Nanobody mutants against a phage major capsid protein

The target is a phage major capsid protein from Bacillota: MNTKPYARELLKTGGNLGIDTILLSELESERYIKRVLGFFRPYKTTGHLSIGTEESRVLPLEQNEFTFSSHLKSEPAYIFFDQEGFDKNSVVVVNDAKLIGQLMENSFGMEYFVSNQKADFLIAVNWYVINVAGTAIDSLKKLIVIDSNDKQV

The starting binder, a nanobody numbered sequentially along its chain: EVQLVESGGGLVQPGGSLRLSCAASGFTFKLFLMSWVRQAPGKGLEWVAVISSNSDYIDYVDSVKGRFTISRDNAKKSLYLQMNSLRAEDTAVYYCARSVLDIDLDLDLGLEVRGQGTLVTVSS

Co-folded model of the target and the binder:
């Protein structure tokens, strides 16, 4: 019986691709997730994961699902998941945030959150869009969708 | 087994210097944010310094800024604390710790991974 299907899939994919990935302990994961969600207060942490705050921005999933991460700063990235599922207290650390797209392209589909060691950004990837808040907005700004009624990206 | 082993503590006079070292094993050291914490006699744990995986983020508690320098060597799986201009109030047991986020004053550290500590005594 697999009790952490998304985390275990990413660890397996990392091993197959030679990408350094590790699973944090449940206690470390719970603390990390609590602090990141406390900073950003995303609108949805279950179902279709999203941020939805006034400060957040959106880019389309199409064309960007596996490539957006190449625009991120090269640093360890912290991936976590739906807060109602078997992986609610799972954090997978990947060596380089730029490699997230490659990791996800070779894994079964999932919704996920991404942050870093400083928790200075949050990204939420769902089945429809990529939401971004914090310092990653500048990294992804040329991919962000501009609404005709919104004068700011 | 995950292990952190601190060394370099001792007795030193005010104004003196010490260099603490921490040897890590049993985990992928380069993927973690690392910190120094200390516990003065009869006090709780106090965060001292933190350094990110690639050393591009470093921070200190205000009382040691300009006197202490944290560094790491990922190839040697080692963490360091250079302590200069030591004061009596720096007397404490110093612990090397594996961290997941920047430490602040209202954080229940609940550090899962730290060493046994090394004693620093600053006394004339």
């Amino acid at each position: 019986m697999n009790t952490k299907p998304y985390a275990r899939e990413l660890l397996k994919t990392g091993g197959n691709l030679g990408i350094d990935t590790i699973l944090l302990s449940e206690l470390e994961s719970e603390r990390y997730i609590k602090r990141v969600l406390g900073f950003f207060r995303p609108y949805k942490t279950t179902g279709h994961l999203s941020i939805g705050t006034e400060e957040s921005r959106v880019l389309p999933l199409e064309q960007n699902e596996f490539t957006f991460s190449s625009h991120l700063k090269s640093e360890p990235a912290y991936i976590f998941f739906d807060q109602e599922g078997f992986d609610k207290n799972s954090v997978v650390v990947v060596n380089d945030a730029k490699l997230i797209g490659q990791l996800m392209e070779n894994s079964f589909g999932m919704e996920y959150f991404v942050s870093n060691q400083k928790a200075d950004f949050l990204i939420a990837v769902n089945w429809y869009v990529i939401n971004v808040a914090g310092t990653a907005i500048d990294s992804l700004k040329k991919l962000i969708v501009i609404d005709s009624n919104d004068k700011q990206v | 087994e995950v292990q952190l082993v601190e060394s370099g503590g001792g007795l030193v006079q005010p104004g003196g210097s010490l260099r603490l070292s921490c040897a890590a094993s049993g985990f992928t050291f380069k993927l973690f944010l690392m910190s120094w914490v200390r516990q003065a006699p009869g006090k709780g744990l106090e965060w001292v310094a933190v350094i990110s995986s690639n050393s591009d983020y470093i921070d200190y508690v205000d009382s040691v800024k300009g006197r202490f320098t944290i560094s790491r060597d990922n190839a040697k799986k080692s963490l360091y604390l250079q302590m200069n201009s030591l004061r009596a109030e720096d007397t404490a047991v110093y612990y090397c710790a594996r961290s997941v986020l920047d430490i602040d004053l209202d954080l229940d550290l609940g550090l899962e991974v730290r060493g046994q500590g090394t004693l620093v005594t600053v006394s004339s």

Every outcome here comes from a predicted interface score, and the structures too are computed rather than measured.

1. What does S53E do in CDR2, where the binder's Ser53 rests against target Pro76 and hydrogen-bonds to target Gln117? Prediction: The mutant comes out far behind the starting design, and its position on the target is uncertain. Glutamate is probably too long to fit here and keep the serine's hydrogen bonding.

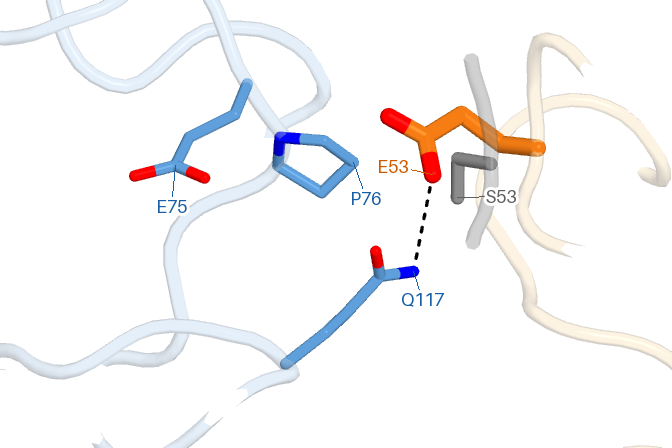
S53E beside target Glu75, Pro76 and Gln117, with the old side chain gray, the new one orange and target residues blue. Throughout, dashed lines are the polar contacts of just the one model drawn; the description keeps to bonds found in a majority of the models.

2. How does the opposite charge, S53K, fare next to the same target residues, Pro76 and Gln117? Prediction: Predicted affinity is far lower than for the start, with no reliable placement of the binder. Since both charges do badly, the likely need is for a small side chain that can hydrogen-bond.

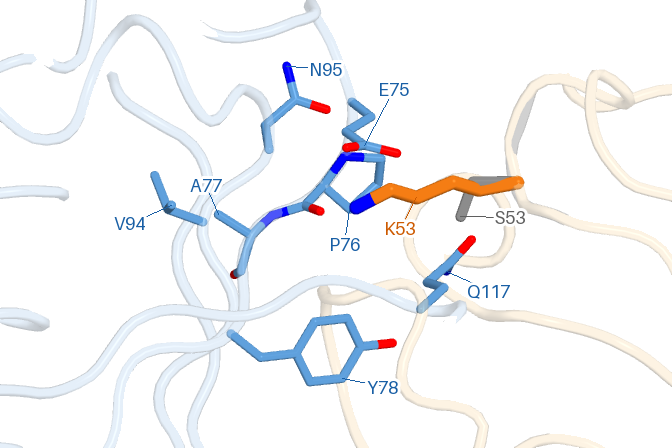
S53K laid onto the earlier design's pose, near target Pro76, Tyr78 and Gln117.

3. What happens with L31I in CDR1, where the binder's Leu31 lies against target Ile22 and Asn95 and has a backbone hydrogen bond to target Gln117? Prediction: The mutant is inferior to the start by the score, and its binding geometry is unresolved. Isoleucine is as large and as nonpolar as leucine, so its branch near the backbone may be the difficulty.

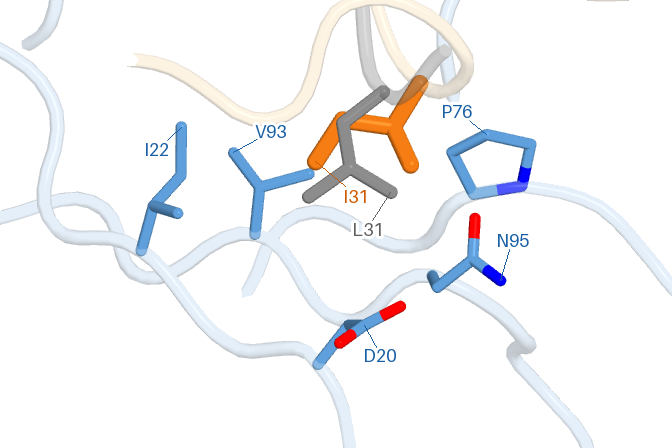
L31I with target Ile22, Val93 and Asn95.

4. The binder's Leu33 sits against target Gln117, so what follows from L33H? Prediction: This mutant falls behind the start and cannot be placed with confidence. A flat, polar ring may cover the glutamine less well than leucine does.

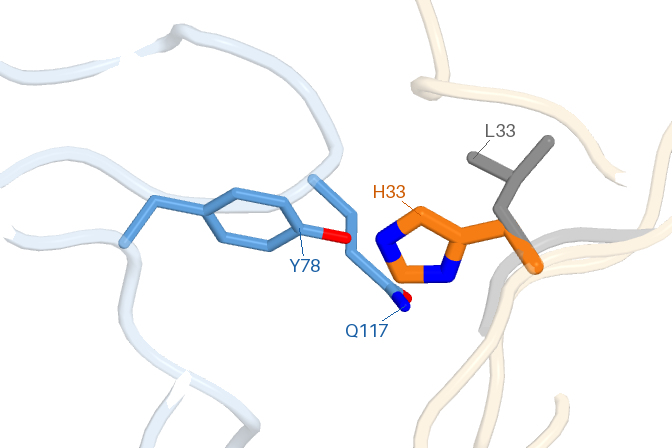
L33H laid onto the earlier design's pose, near target Tyr78 and Gln117.

5. Does N54K matter, given that the binder's Asn54 only grazes target Ser74? Prediction: Predicted affinity is far lower than for the start, and no dependable complex emerges. So faint a contact does not explain the loss, although asparagine might help shape CDR2.

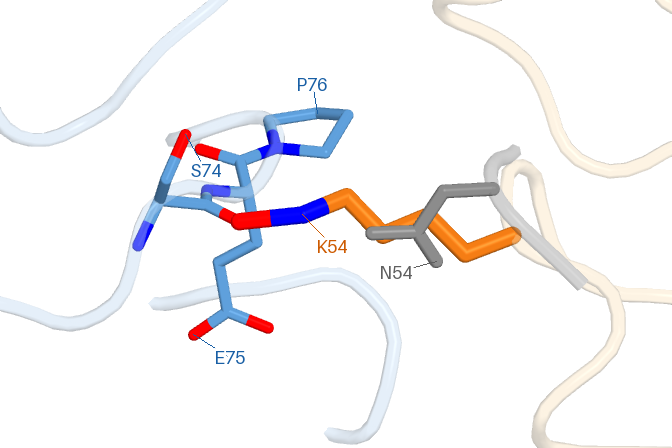
N54K beside target Ser74, Glu75 and Pro76.

6. What if L31T replaces the binder leucine that meets target Ile22 and Asn95? Prediction: The mutant comes out behind, with its orientation in doubt, and the start remains the best design so far. Threonine branches near the backbone as isoleucine does, which suggests that leucine's shape and reach matter here.

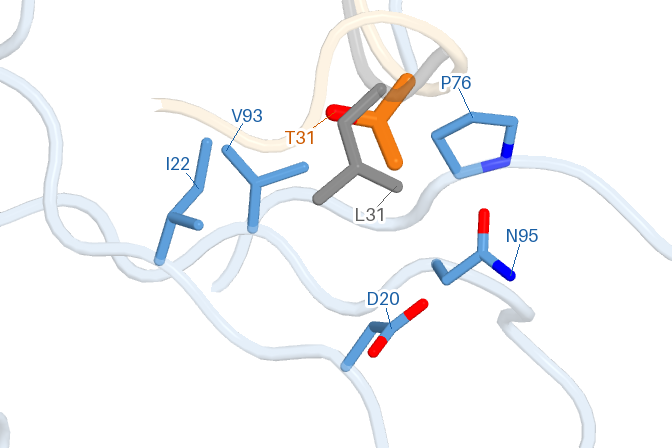
L31T with target Ile22, Val93 and Asn95.

7. What is the effect of F32Y, which adds a hydroxyl to the binder ring lying against target Ile22 and Leu24? Prediction: Predicted affinity is higher than for the start, and F32Y is carried forward. The binder's Tyr32 touches the same nonpolar residues, so the contacts do not explain the gain. The hydroxyl may suit a ring edge that faces water.

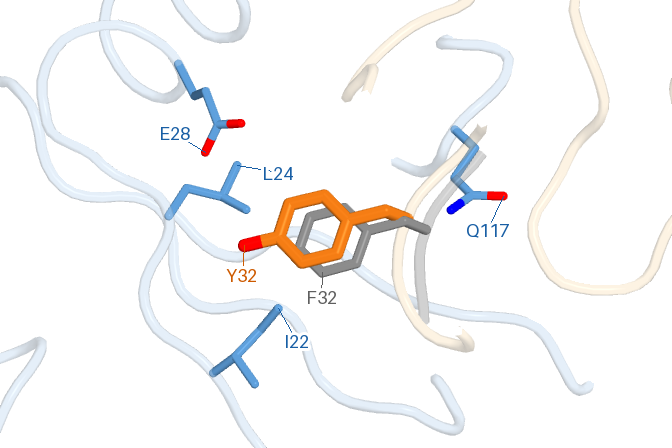
F32Y among target Ile22, Leu24, Glu28 and Gln117.

8. In CDR3, the binder's Asp102 just brushes target Gln117, so how does D102A compare? Prediction: It comes out ahead of the best design so far and is kept. Ala102 forms a hydrogen bond between its backbone and that of target Gln117, and it nestles against target Lys118. A small, uncharged side chain probably lets the loop settle closer without stripping water from a carboxylate.

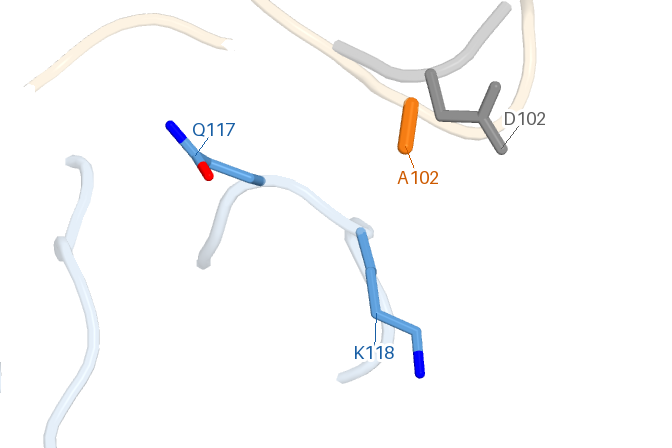
D102A beside target Gln117 and Lys118.

9. What does I103F change, where the binder's Ile103 leans on target Phe39? Prediction: The mutant is about level with the best design so far and is not kept. Phe103 leaves target Phe39 and only skims target Lys118, while the binder's Thr28 gains contact with target Ile22. The loss and the gain may cancel.

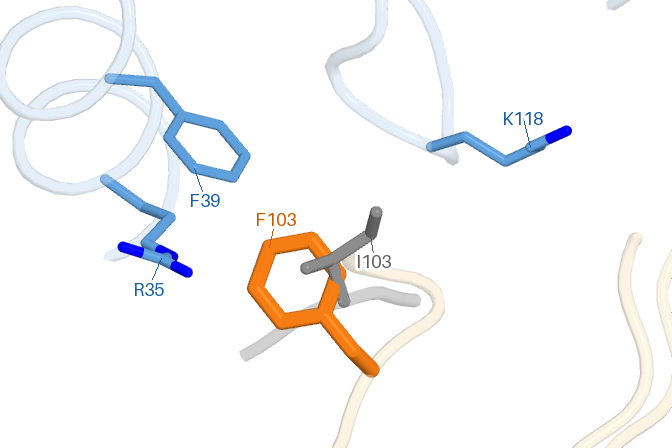
I103F with target Arg35, Phe39 and Lys118.

10. How do K30Y and L101I fare together, when the binder's Lys30 forms a salt bridge with target Asp20 and its Leu101 lies among target Tyr32, Arg35 and Ala119? Prediction: The mutant is superior by the score to the best design so far, and both mutations are carried forward. Tyr30 hydrogen-bonds to target Asp20 and rests against it and target Asn95. Ile101 keeps the leucine's partners, and the binder's Ile103 now reaches target Arg35. A closer fit at either site could be responsible, so neither mutation can be credited alone.

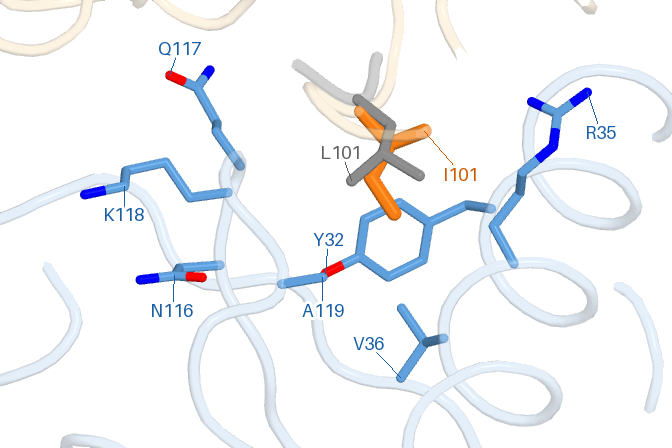
L101I among target Tyr32, Arg35, Val36 and Ala119.

11. What comes of L111W, at a binder leucine that has only glancing contact with target Arg31? Prediction: Predicted affinity is lower than for the best design so far. Trp111 finds no lasting partner on the target. The binder's Asp108 loses its salt bridge to target Arg31, and its Glu112 loses both a hydrogen bond to target Ser25 and contact with target Leu27. The bulky ring seems to displace this stretch of CDR3.

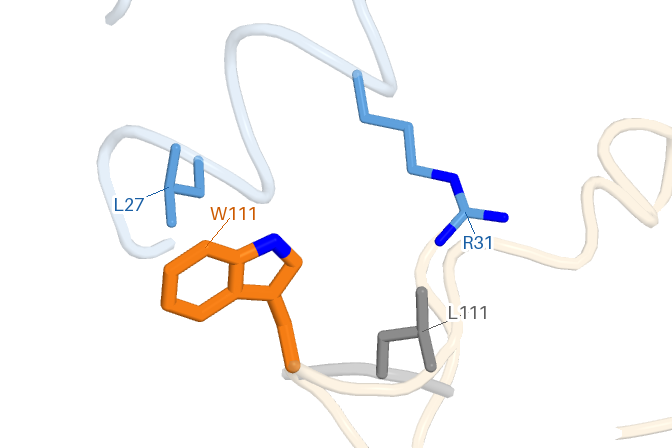
L111W near target Leu27 and Arg31.

12. What does Y30N do, replacing the binder tyrosine that hydrogen-bonds to target Asp20 and touches target Asn95? Prediction: Predicted affinity is essentially unchanged, and the best design so far keeps Tyr30. Asn30 makes no consistent target contact, and the binder's Ala102 parts from target Lys118. The tyrosine's contacts therefore look dispensable, and the gain in mutant 10 may have come from L101I or from removing the lysine.

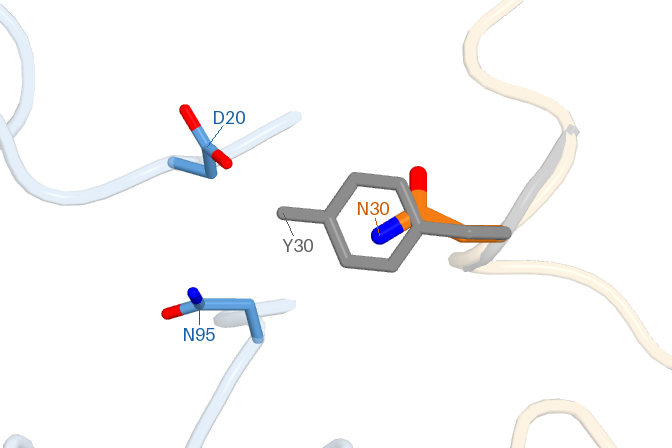
Y30N beside target Asp20 and Asn95.

13. The binder's Asp108 lies against target Arg31 and Arg35 and forms a salt bridge with the former, so how does D108W compare? Prediction: It comes out behind the best design so far. Trp108 still touches target Arg31 but cannot pair with its charge. The binder's Val100 gains contact with target Tyr32, while its Ile103 loses target Arg35. An acid probably suits these arginines better than a neutral ring does.

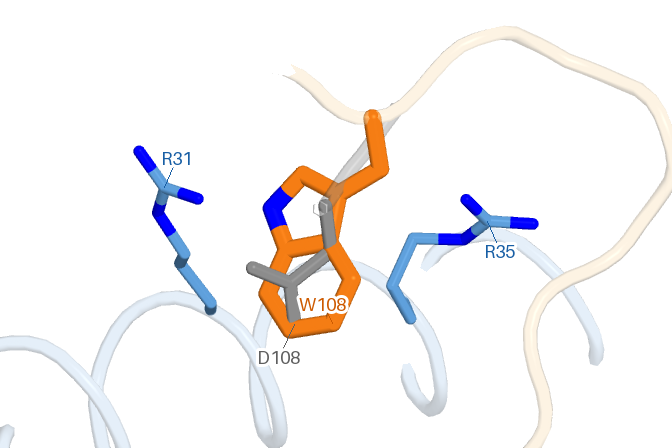
D108W with target Arg31 and Arg35.

14. What happens when R98Y replaces the binder arginine that forms a salt bridge with target Glu28? Prediction: By the score, the mutant is far inferior to the best design so far. Tyr98 hardly reaches the glutamate. Binder Tyr32 loses target Leu24, binder Ala102 loses target Lys118, and the salt bridge from binder Asp108 to target Arg31 breaks. New contacts from binder Leu31 to target Val93 and from binder Val100 to target Tyr32 do not compensate. The charge pair at Arg98 appears to hold both CDR1 and CDR3 in position.

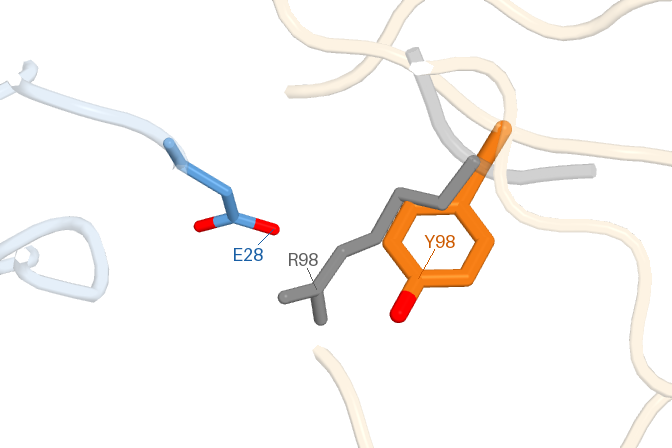
R98Y beside target Glu28.

15. How does L31R fare, putting a charge where the binder's Leu31 meets target Ile22 and Asn95? Prediction: Predicted affinity is far lower than for the best design so far, and the model offers no trustworthy arrangement of the complex. A long, charged side chain probably fits poorly against target Ile22. Together with L31I and L31T, this points to a site shaped for leucine.

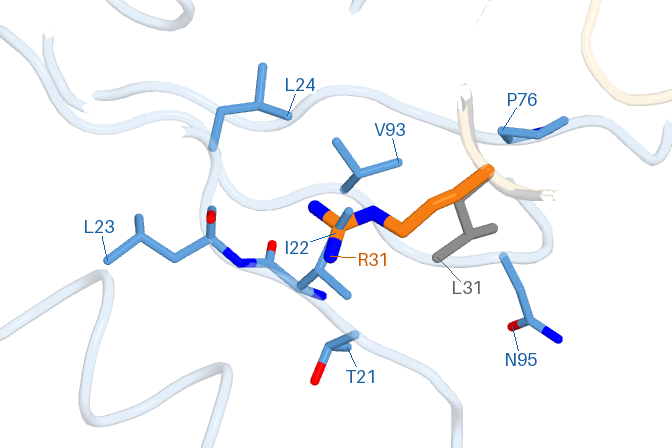
L31R laid onto the earlier design's pose, near target Ile22, Val93 and Asn95.

16. What do I101W and D104E do together, where the binder's Ile101 contacts target Tyr32, Arg35 and Ala119 and its Asp104 lies along target Arg35? Prediction: The mutant comes out far behind the best design so far. Trp101 keeps target Arg35 and Ala119 but trades target Tyr32 for Phe39. Target Arg35 scarcely meets Glu104 and loses binder Ile103, though it gains a salt bridge with binder Asp106. Binder Leu109 also reaches target Arg31. The larger side chains may rearrange CDR3, but their separate effects are unknown.

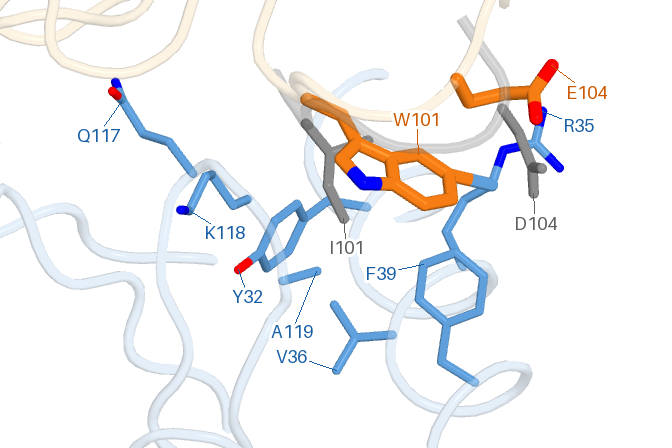
I101W and D104E among target Tyr32, Arg35, Phe39 and Ala119.

The best design overall is mutant 10, which carries K30Y, F32Y, L101I and D102A. It comes out far ahead of the start in the prediction, and its interface is modelled with confidence.

Its sequence is: EVQLVESGGGLVQPGGSLRLSCAASGFTFYLYLMSWVRQAPGKGLEWVAVISSNSDYIDYVDSVKGRFTISRDNAKKSLYLQMNSLRAEDTAVYYCARSVIAIDLDLDLGLEVRGQGTLVTVSS

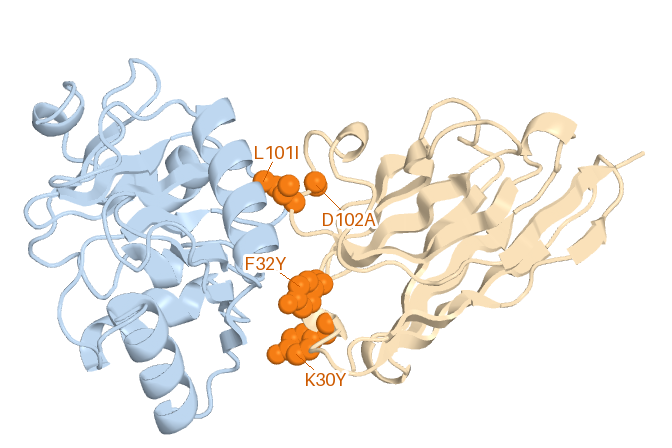
The whole final complex, with the target pale blue, the binder pale orange and the side chains that differ from the start as orange spheres.

In the binder's CDR1, the predictions favor leucine at 31 against target Ile22 and Asn95, tyrosine at 32 over target Ile22 and Leu24, and leucine at 33 against target Gln117. Position 30 accepts tyrosine or asparagine about equally. In CDR2 they favor a small serine at 53, hydrogen-bonded to target Gln117, and asparagine over lysine at 54.

In CDR3 the predictions favor complementary charges, with binder Arg98 facing target Glu28 and binder Asp108 facing target Arg31. They also favor alanine at 102, close to the backbone of target Gln117, and probably a medium-sized aliphatic residue at 101, although that position changes only alongside another. Position 103 tolerates isoleucine or phenylalanine. The choices they disfavor are long charged side chains at binder positions 31, 53 and 54, branching near the backbone at 31, histidine at 33, aromatic rings in place of the charges at 98 and 108, tryptophan at 111, and I101W combined with D104E.